Engineer: The binder covers a mostly helical patch, edged by loops, on a thioesterase domain-containing protein from Saprospira.

The target sequence is: MSKEKIAFVKAHEGQHIEGNISGLGAWLNAKILSVNEKTGMLQLEFEVRPDMLNPMSSLHGGAISAILDESMGMQLFVLSEDRAYYATSLQLDFVRAAFEGQKVIAQPELIRIGKRSANMRCLLLDQEGKVLAHGSSNYLQIPSS

The starting minibinder, 81 residues long, is: FDLPNMSDEELEKLANSDDAQEIVKELIEEAKNASDKDKKKVRKKVIKVMLKHYKRLKKEGDTEAAKEVRKMGFKFMQSGN

Folding the sequences together gives this model.
């Protein structure tokens, strides 16, 4: 199952993820920048838009939180078999500001995936590779119904 | 369709059909109704058909149909049914 998901996502490199099942995910409008064919590791690109800014005209901490959460969730979804997970924690640190018109790159990383739980972390970088933020999440498996 | 038992050759024929865009929609519905025992196998095959169909659409330059398959594919994979 994950091999097929990796192949499908790889075929869409350079494309925005169409068909997000959540409004927040659709609003974020992630682009698949790259997919490692062997590991399934993603790089996702987001554009900093005017409706993502805080009153100081930088990328809102809430938007950064959504970007990290979406990116870790997408990475976990690609690497999971048919199991679904829901996040039980999200922790993050803001390191550098990002501004309107910038492209920011999320690099989610699988720490561990098990039958009952998973752990993820993620970096958010600018186009020069400078760290803008980083975070981690823990997940529990959703029982099938 | 008899998705649980279809070979890769049969799946490729579905993906290359003139009706492949509609067949994908039917396969997604079949996967929703698959038994718990067959669900993983069926979903794997649906993803294979969607991928092969998508690649042909891209090669043929049918960007609108390709976009629709992209939407259906990501939605299907995220649904988990």
């Amino acid at each position: 199952m994950s091999k097929e998901k990796i192949a499908f996502v790889k075929a869409h490199e350079g494309q925005h993820i169409e068909g997000n099942i959540s409004g927040l995910g659709a609003w974020l409008n992630a682009k698949i920048l790259s997919v490692n064919e062997k590991t399934g590791m993603l790089q996702l690109e987001f554009e900093v838009r005017p409706d993502m800014l805080n009153p100081m005209s930088s990328l809102h901490g809430g938007a950064i939180s959504a970007i990290l959460d979406e990116s870790m969730g997408m990475q976990l979804f690609v690497l999971s078999e048919d199991r679904a997970y829901y996040a039980t924690s999200l922790q993050l640190d803001f390191v550098r500001a990002a501004f309107e018109g910038q492209k920011v790159i999320a690099q989610p990383e699988l720490i561990r995936i098990g039958k009952r739980s998973a752990n993820m972390r993620c970096l958010l970088l600018d186009q020069e590779g400078k760290v803008l933020a980083h975070g981690s999440s823990n997940y529990l498996q959703i029982p099938s119904s | 369709f008899d998705l649980p038992n279809m070979s890769d050759e049969e799946l490729e024929k579905l993906a290359n059909s003139d009706d492949a865009q509609e067949i994908v929609k039917e396969l997604i519905e079949e996967a929703k109704n698959a038994s718990d025992k067959d669900k993983k196998k069926v979903r794997k095959k649906v993803i294979k058909v969607m991928l092969k169909h998508y690649k042909r659409l891209k090669k043929e330059g049918d960007t609108e149909a390709a976009k629709e398959v992209r939407k259906m594919g990501f939605k299907f994979m995220q649904s988990g049914n």

How do they meet?

Analyst: The binder's third helix lies along the target's Glu4 to His12. Its fourth reaches the target's Phe8, Phe77 and the loop from Gln15 to Ile21. These structures and all the outcomes are model predictions, untested by experiment.

Engineer: Is binding tighter or looser after the binder mutation p.Gly80Pro?

Analyst: Tighter, by prediction, so it becomes the incumbent, our best design so far. Neither glycine nor proline steadily touches the target from this tail loop, so contacts don't explain the gain. Proline may stiffen the backbone just beyond the fourth helix.

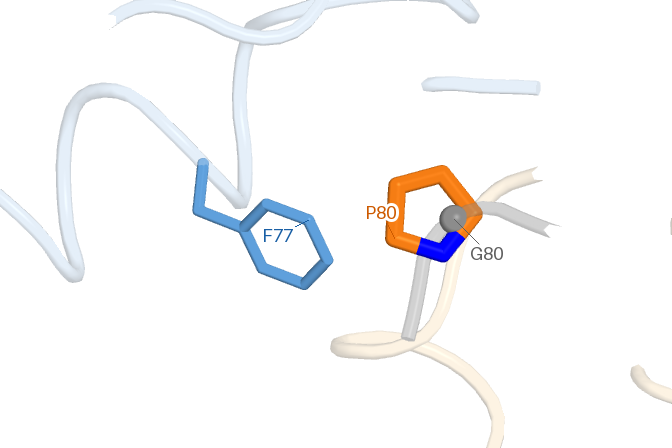
The p.Gly80Pro site near target Phe77, with the old residue gray, the new one orange and the target blue. Throughout, dashed lines are the polar contacts of just the one model drawn; the discussion ignores those that don't recur across predictions.

Engineer: Is p.Ile47Val a gain, a loss or neutral?

Analyst: A large predicted loss. The smaller valine, in the third helix, keeps the contact with target Glu4 and adds Met1. Elsewhere, binder Arg43 leaves Met1, while binder Phe74 loses its packing on target Gly19 and binder Gln78 its hydrogen bond to that backbone. The local change hardly explains so large a drop.

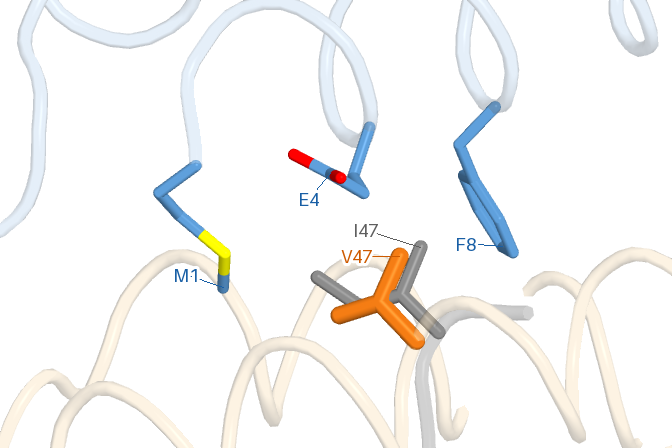
p.Ile47Val with target Met1, Glu4 and Phe8.

Engineer: Which binds more tightly, p.Lys71Ala or the incumbent?

Analyst: The incumbent, in the model. Alanine still touches target Glu18, but binder Phe74 and Gln78 both let go of Gly19. Lysine's length and positive charge may help hold the fourth helix against this acidic spot on the loop.

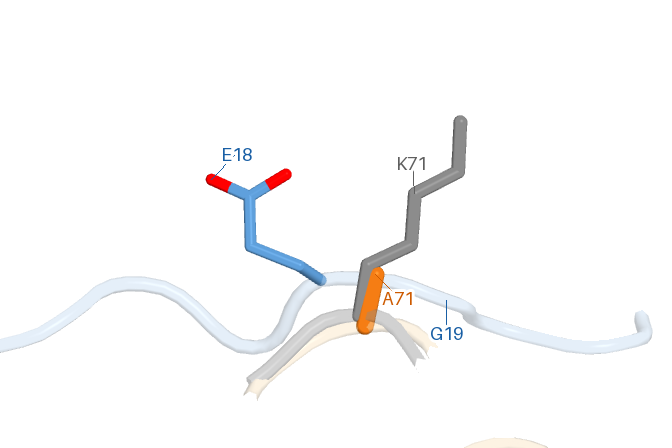
p.Lys71Ala with target Glu18 and Gly19.

Engineer: What is your reading of p.Met50Glu?

Analyst: Seemingly a heavy loss in predicted binding. Either side chain only grazes target Phe8 from the third helix, yet binder Phe74 loses Val9 and Gly19, and Gln78 loses its bond to Gly19. A carboxylate beside this nonpolar patch probably disturbs how the binder sits.

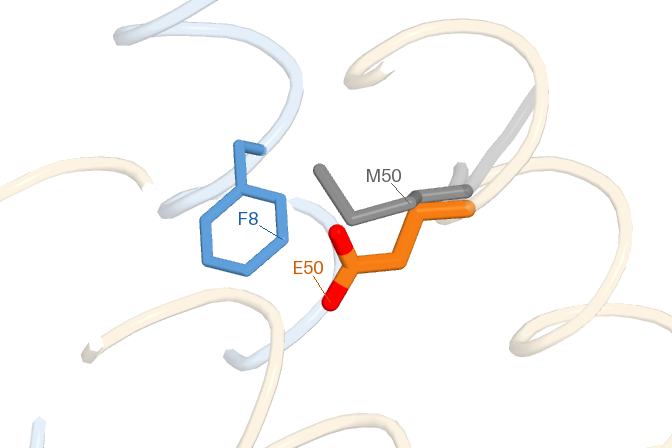
p.Met50Glu with target Phe8.

Engineer: Tighter or looser after p.Tyr54Arg?

Analyst: Predicted to be much looser. Tyrosine, also in the third helix, packs on target Ala11 and His12. Arginine keeps that packing and adds hydrogen bonds to His12, Gln15 and the Ala11 backbone, so the contacts alone don't explain it. Perhaps a rigid ring fits better than a flexible, charged chain that is costly to take out of water.

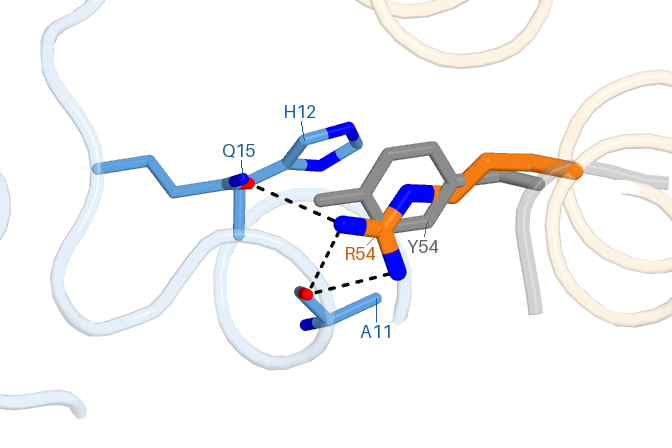
p.Tyr54Arg with target Ala11, His12 and Gln15.

Engineer: How would you label p.Arg70Ile?

Analyst: A large computed loss. Arginine, in the fourth helix, lies against target His12, Gln15 and Glu18 and hydrogen-bonds to Gln15. Isoleucine gives up Gln15 and reaches Phe8. Binder Tyr54 trades packing on His12 for a hydrogen bond, and Phe74 loses target Gly19 and Ile32. New contacts from binder Ile47 to Met1 and Lys58 to the Ala11 backbone don't compensate. A branched hydrophobe seems ill suited to this polar corner.

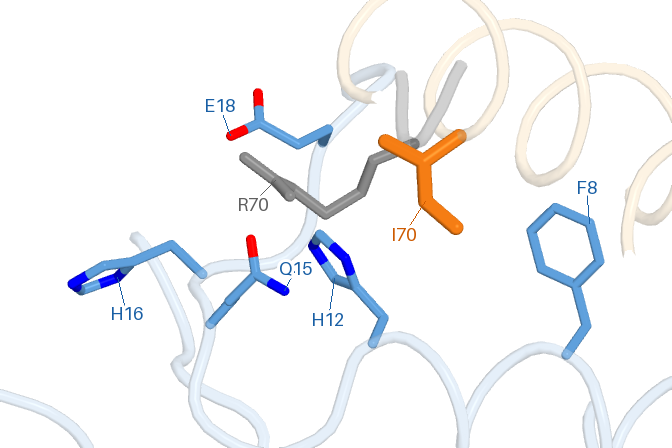
p.Arg70Ile with target Phe8, His12, Gln15 and Glu18.

Engineer: Compare p.Gln78Leu with the incumbent.

Analyst: The incumbent is predicted to bind far more tightly. Leucine keeps the packing on target Ile21 and Phe77 and adds Met74, but cannot hydrogen-bond to the Gly19 backbone. Binder Phe74 also slips off Val9 and Gly19. The glutamine amide apparently anchors this end of the fourth helix.

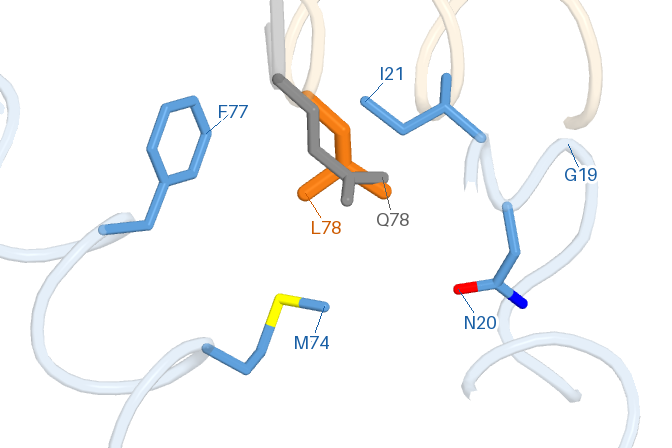
p.Gln78Leu with target Gly19, Ile21, Met74 and Phe77.

Engineer: Is p.Arg70Gln a gain or a loss, in your view?

Analyst: Seemingly neither, going by the prediction. Glutamine stays on target His12 and Glu18 and hydrogen-bonds to the His16 backbone instead of Gln15. Binder Tyr54 takes over the bond to Gln15, while Phe74 loses Gly19. Arginine's charge looks dispensable when another polar group replaces it.

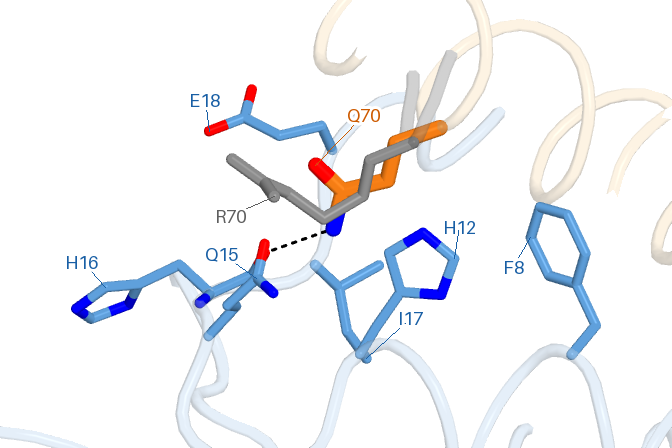
p.Arg70Gln with target His12, Gln15, His16 and Glu18.

Engineer: Does p.Arg70Ser tighten or loosen binding?

Analyst: It tightens predicted binding and joins Pro80 in the incumbent. Serine gives up target Gln15, still touches His12 and Glu18, and hydrogen-bonds to His12. Binder Tyr54 bonds to Gln15, as it does with glutamine here, but this time Phe74 keeps Gly19. A small polar group may satisfy the histidine without crowding its neighbours.

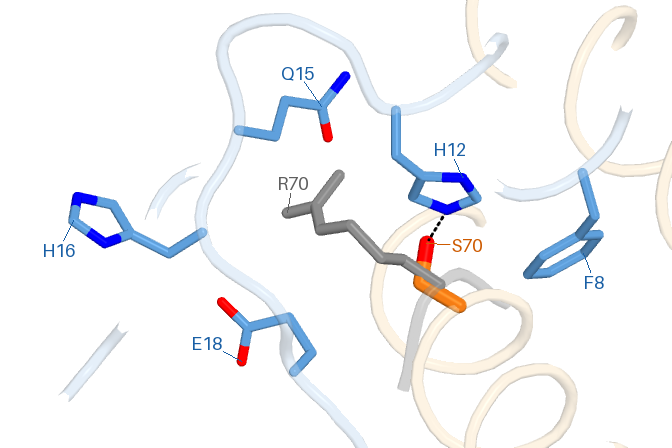
p.Arg70Ser with target His12, Gln15 and Glu18.

Engineer: Gain, loss or neutral for p.Lys75Gln?

Analyst: Neutral in the model. Both side chains rest on target Gly19 and Ile21, suggesting that this fourth-helix contact needs no charge.

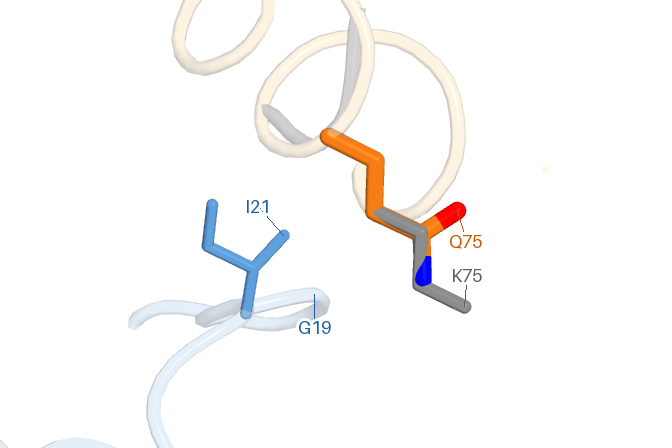
p.Lys75Gln with target Gly19 and Ile21.

Engineer: Which is tighter, p.Glu64Lys or the incumbent?

Analyst: Neither; they are predicted to be equivalent. The mutation reverses a charge in the fourth helix, but neither residue has a lasting contact with the target.

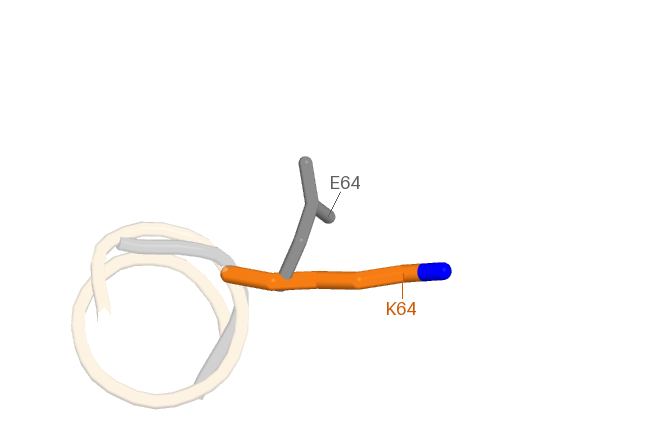
p.Glu64Lys, with no target residue close enough to draw.

Engineer: What do you make of p.Phe1His?

Analyst: Seemingly a wash for computed binding. Both rings sit in the binder's N-terminal loop, away from the interface.

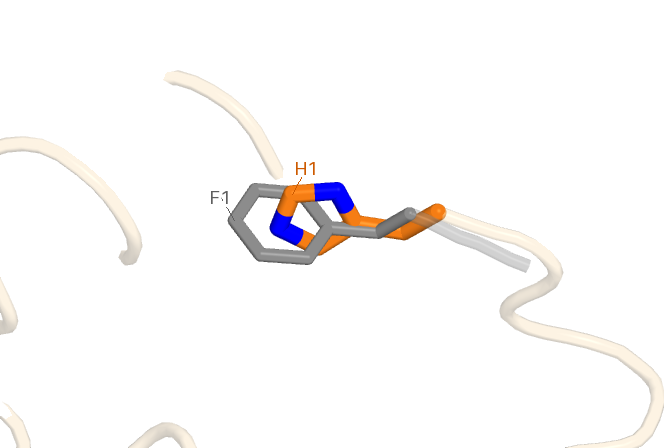
p.Phe1His, with no target residue near enough to show.

Engineer: Tighter or looser after p.Lys40Ser?

Analyst: Neither, really, as modelled. Lysine, in the third helix, packs on target Met1 and forms a salt bridge with Glu81. Serine exchanges these for a hydrogen bond to Asp82, so this acidic edge seems to accept either polar partner.

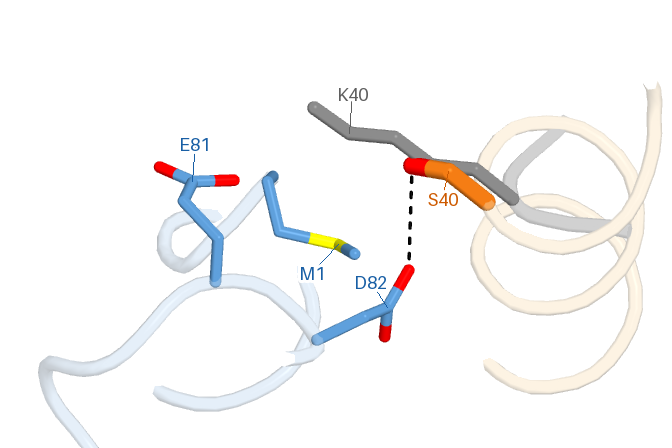
p.Lys40Ser with target Met1, Glu81 and Asp82.

Engineer: The next step repeats p.Ile47Val on the present incumbent. How would you label it?

Analyst: Predicted neutral, so isoleucine stays. Valine touches target Met1 and Phe8 as well as Glu4, while binder Lys40 loses its salt bridge to Glu81. The Gly19 contacts survive this time. The binder differs from the earlier attempt only by Ser70, so valine's cost may depend on how securely the fourth helix sits.

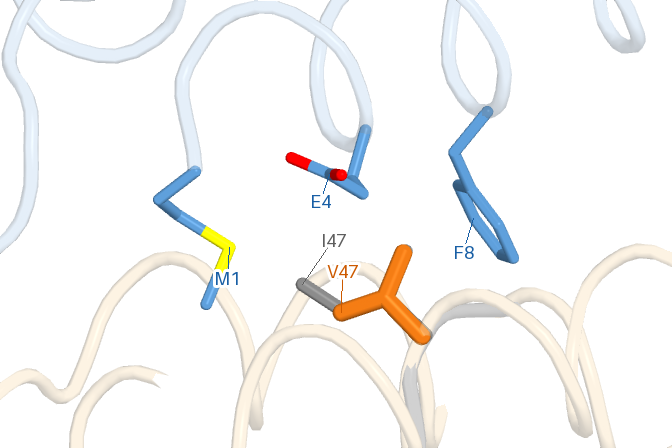
p.Ile47Val in the Ser70 binder, with target Met1, Glu4 and Phe8.

Engineer: How does p.Met77Lys compare with the incumbent?

Analyst: The incumbent is expected to bind much more tightly. Methionine, late in the fourth helix, packs against target Lys5, Phe8 and Phe77; lysine keeps only Phe77. Binder Lys44 also loses Met1, though Lys40 gains packing on Glu81. A positive charge is probably unwelcome between aromatic rings and beside the target's own lysine.

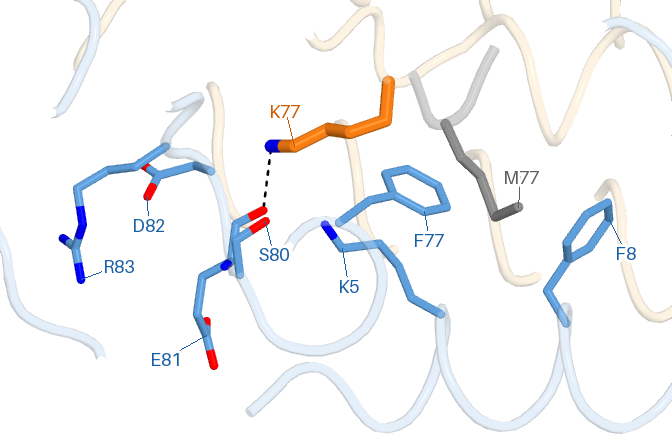
p.Met77Lys with target Lys5, Phe8 and Phe77.

Engineer: Would you call p.Lys55Tyr a gain or a loss?

Analyst: Seemingly neither, on the predictions. Tyrosine settles on target Ala11, which lysine only brushes, and binder Lys40 gains packing on Glu81. Extra contact at this edge of the third helix appears to add little.

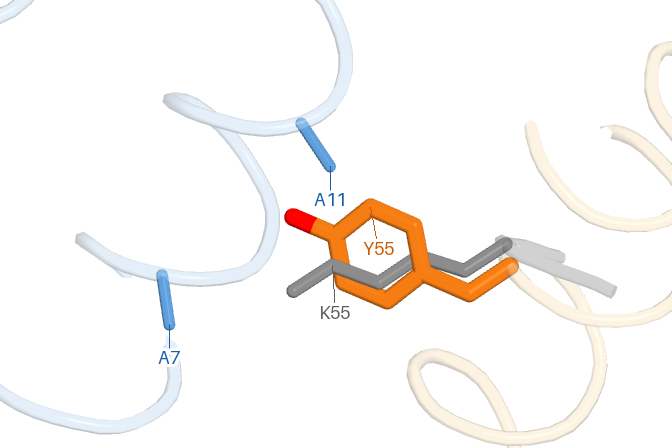
p.Lys55Tyr with target Ala7 and Ala11.

Engineer: Tighter or looser after p.Met77Ile?

Analyst: Tighter, by prediction, and it is carried forward. Isoleucine keeps methionine's contacts with target Lys5, Phe8 and Phe77. Binder Gln78 now packs on target Met74, and Pro80 on Phe77 and Arg83. A compact, less flexible hydrophobe may let the helix end and tail settle closer.

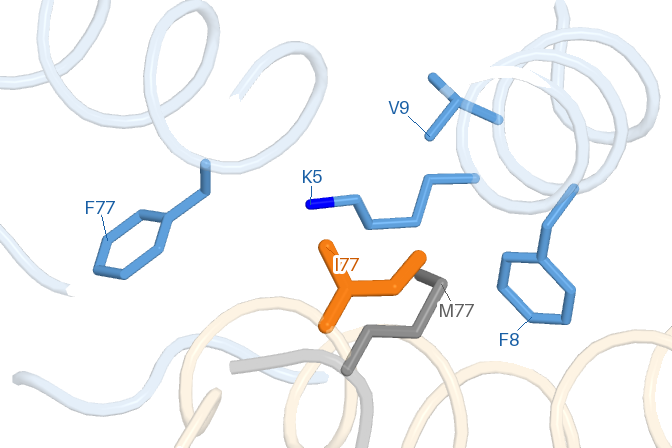
p.Met77Ile with target Lys5, Phe8, Val9 and Phe77.

Engineer: Gain, loss or neutral for p.Lys75Ser?

Analyst: Neutral as computed, so lysine remains. Serine scarcely reaches target Gly19 and Ile21, and binder Phe74 loses Gly19, but Gln78 keeps its hydrogen bond. Position 75 seems to contribute little.

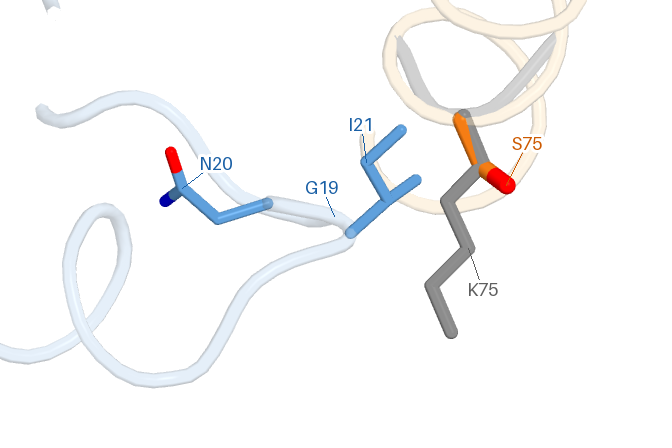
p.Lys75Ser with target Gly19, Asn20 and Ile21.

Engineer: Which design is best overall?

Analyst: The p.Arg70Ser/p.Met77Ile/p.Gly80Pro variant, predicted to bind far better than the start, with a confidently modelled interface.

Its sequence is: FDLPNMSDEELEKLANSDDAQEIVKELIEEAKNASDKDKKKVRKKVIKVMLKHYKRLKKEGDTEAAKEVSKMGFKFIQSPN

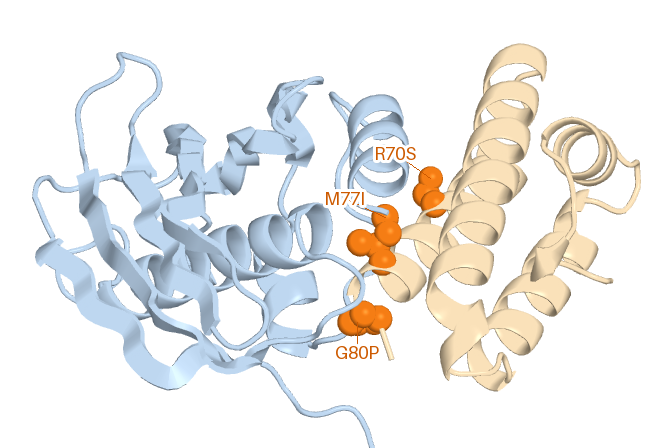
The final complex, with the target pale blue, the binder pale orange and the side chains that differ from the start as orange spheres.

Engineer: So what does this target want from a binder?

Analyst: The predictions favor a nonpolar centre with well-placed polar groups around it. Binder Ile77 fits against target Phe8 and Phe77. Binder Phe74 spans Phe8, Val9, His12, Ile17, Gly19 and Ile32, and Leu51 covers Ala7 and Phe8, though neither was varied. Around them, the favored residues are Gln78 bonding to the Gly19 backbone, a small polar Ser70 at His12, an aromatic Tyr54 over Ala11 and His12, and Lys71 beside Glu18. Pro80 ends up against target Phe77 and Asp82 to Ala84, and isoleucine is the safer choice at binder position 47.

They disfavor glutamate at binder position 50, arginine at 54, lysine at 77, alanine at 71, and hydrophobes replacing the hydrogen-bonding residues at 70 and 78. Binder positions 1, 40, 55, 64 and 75 tolerate the substitutions tried, and added contacts alone do not guarantee better predicted binding.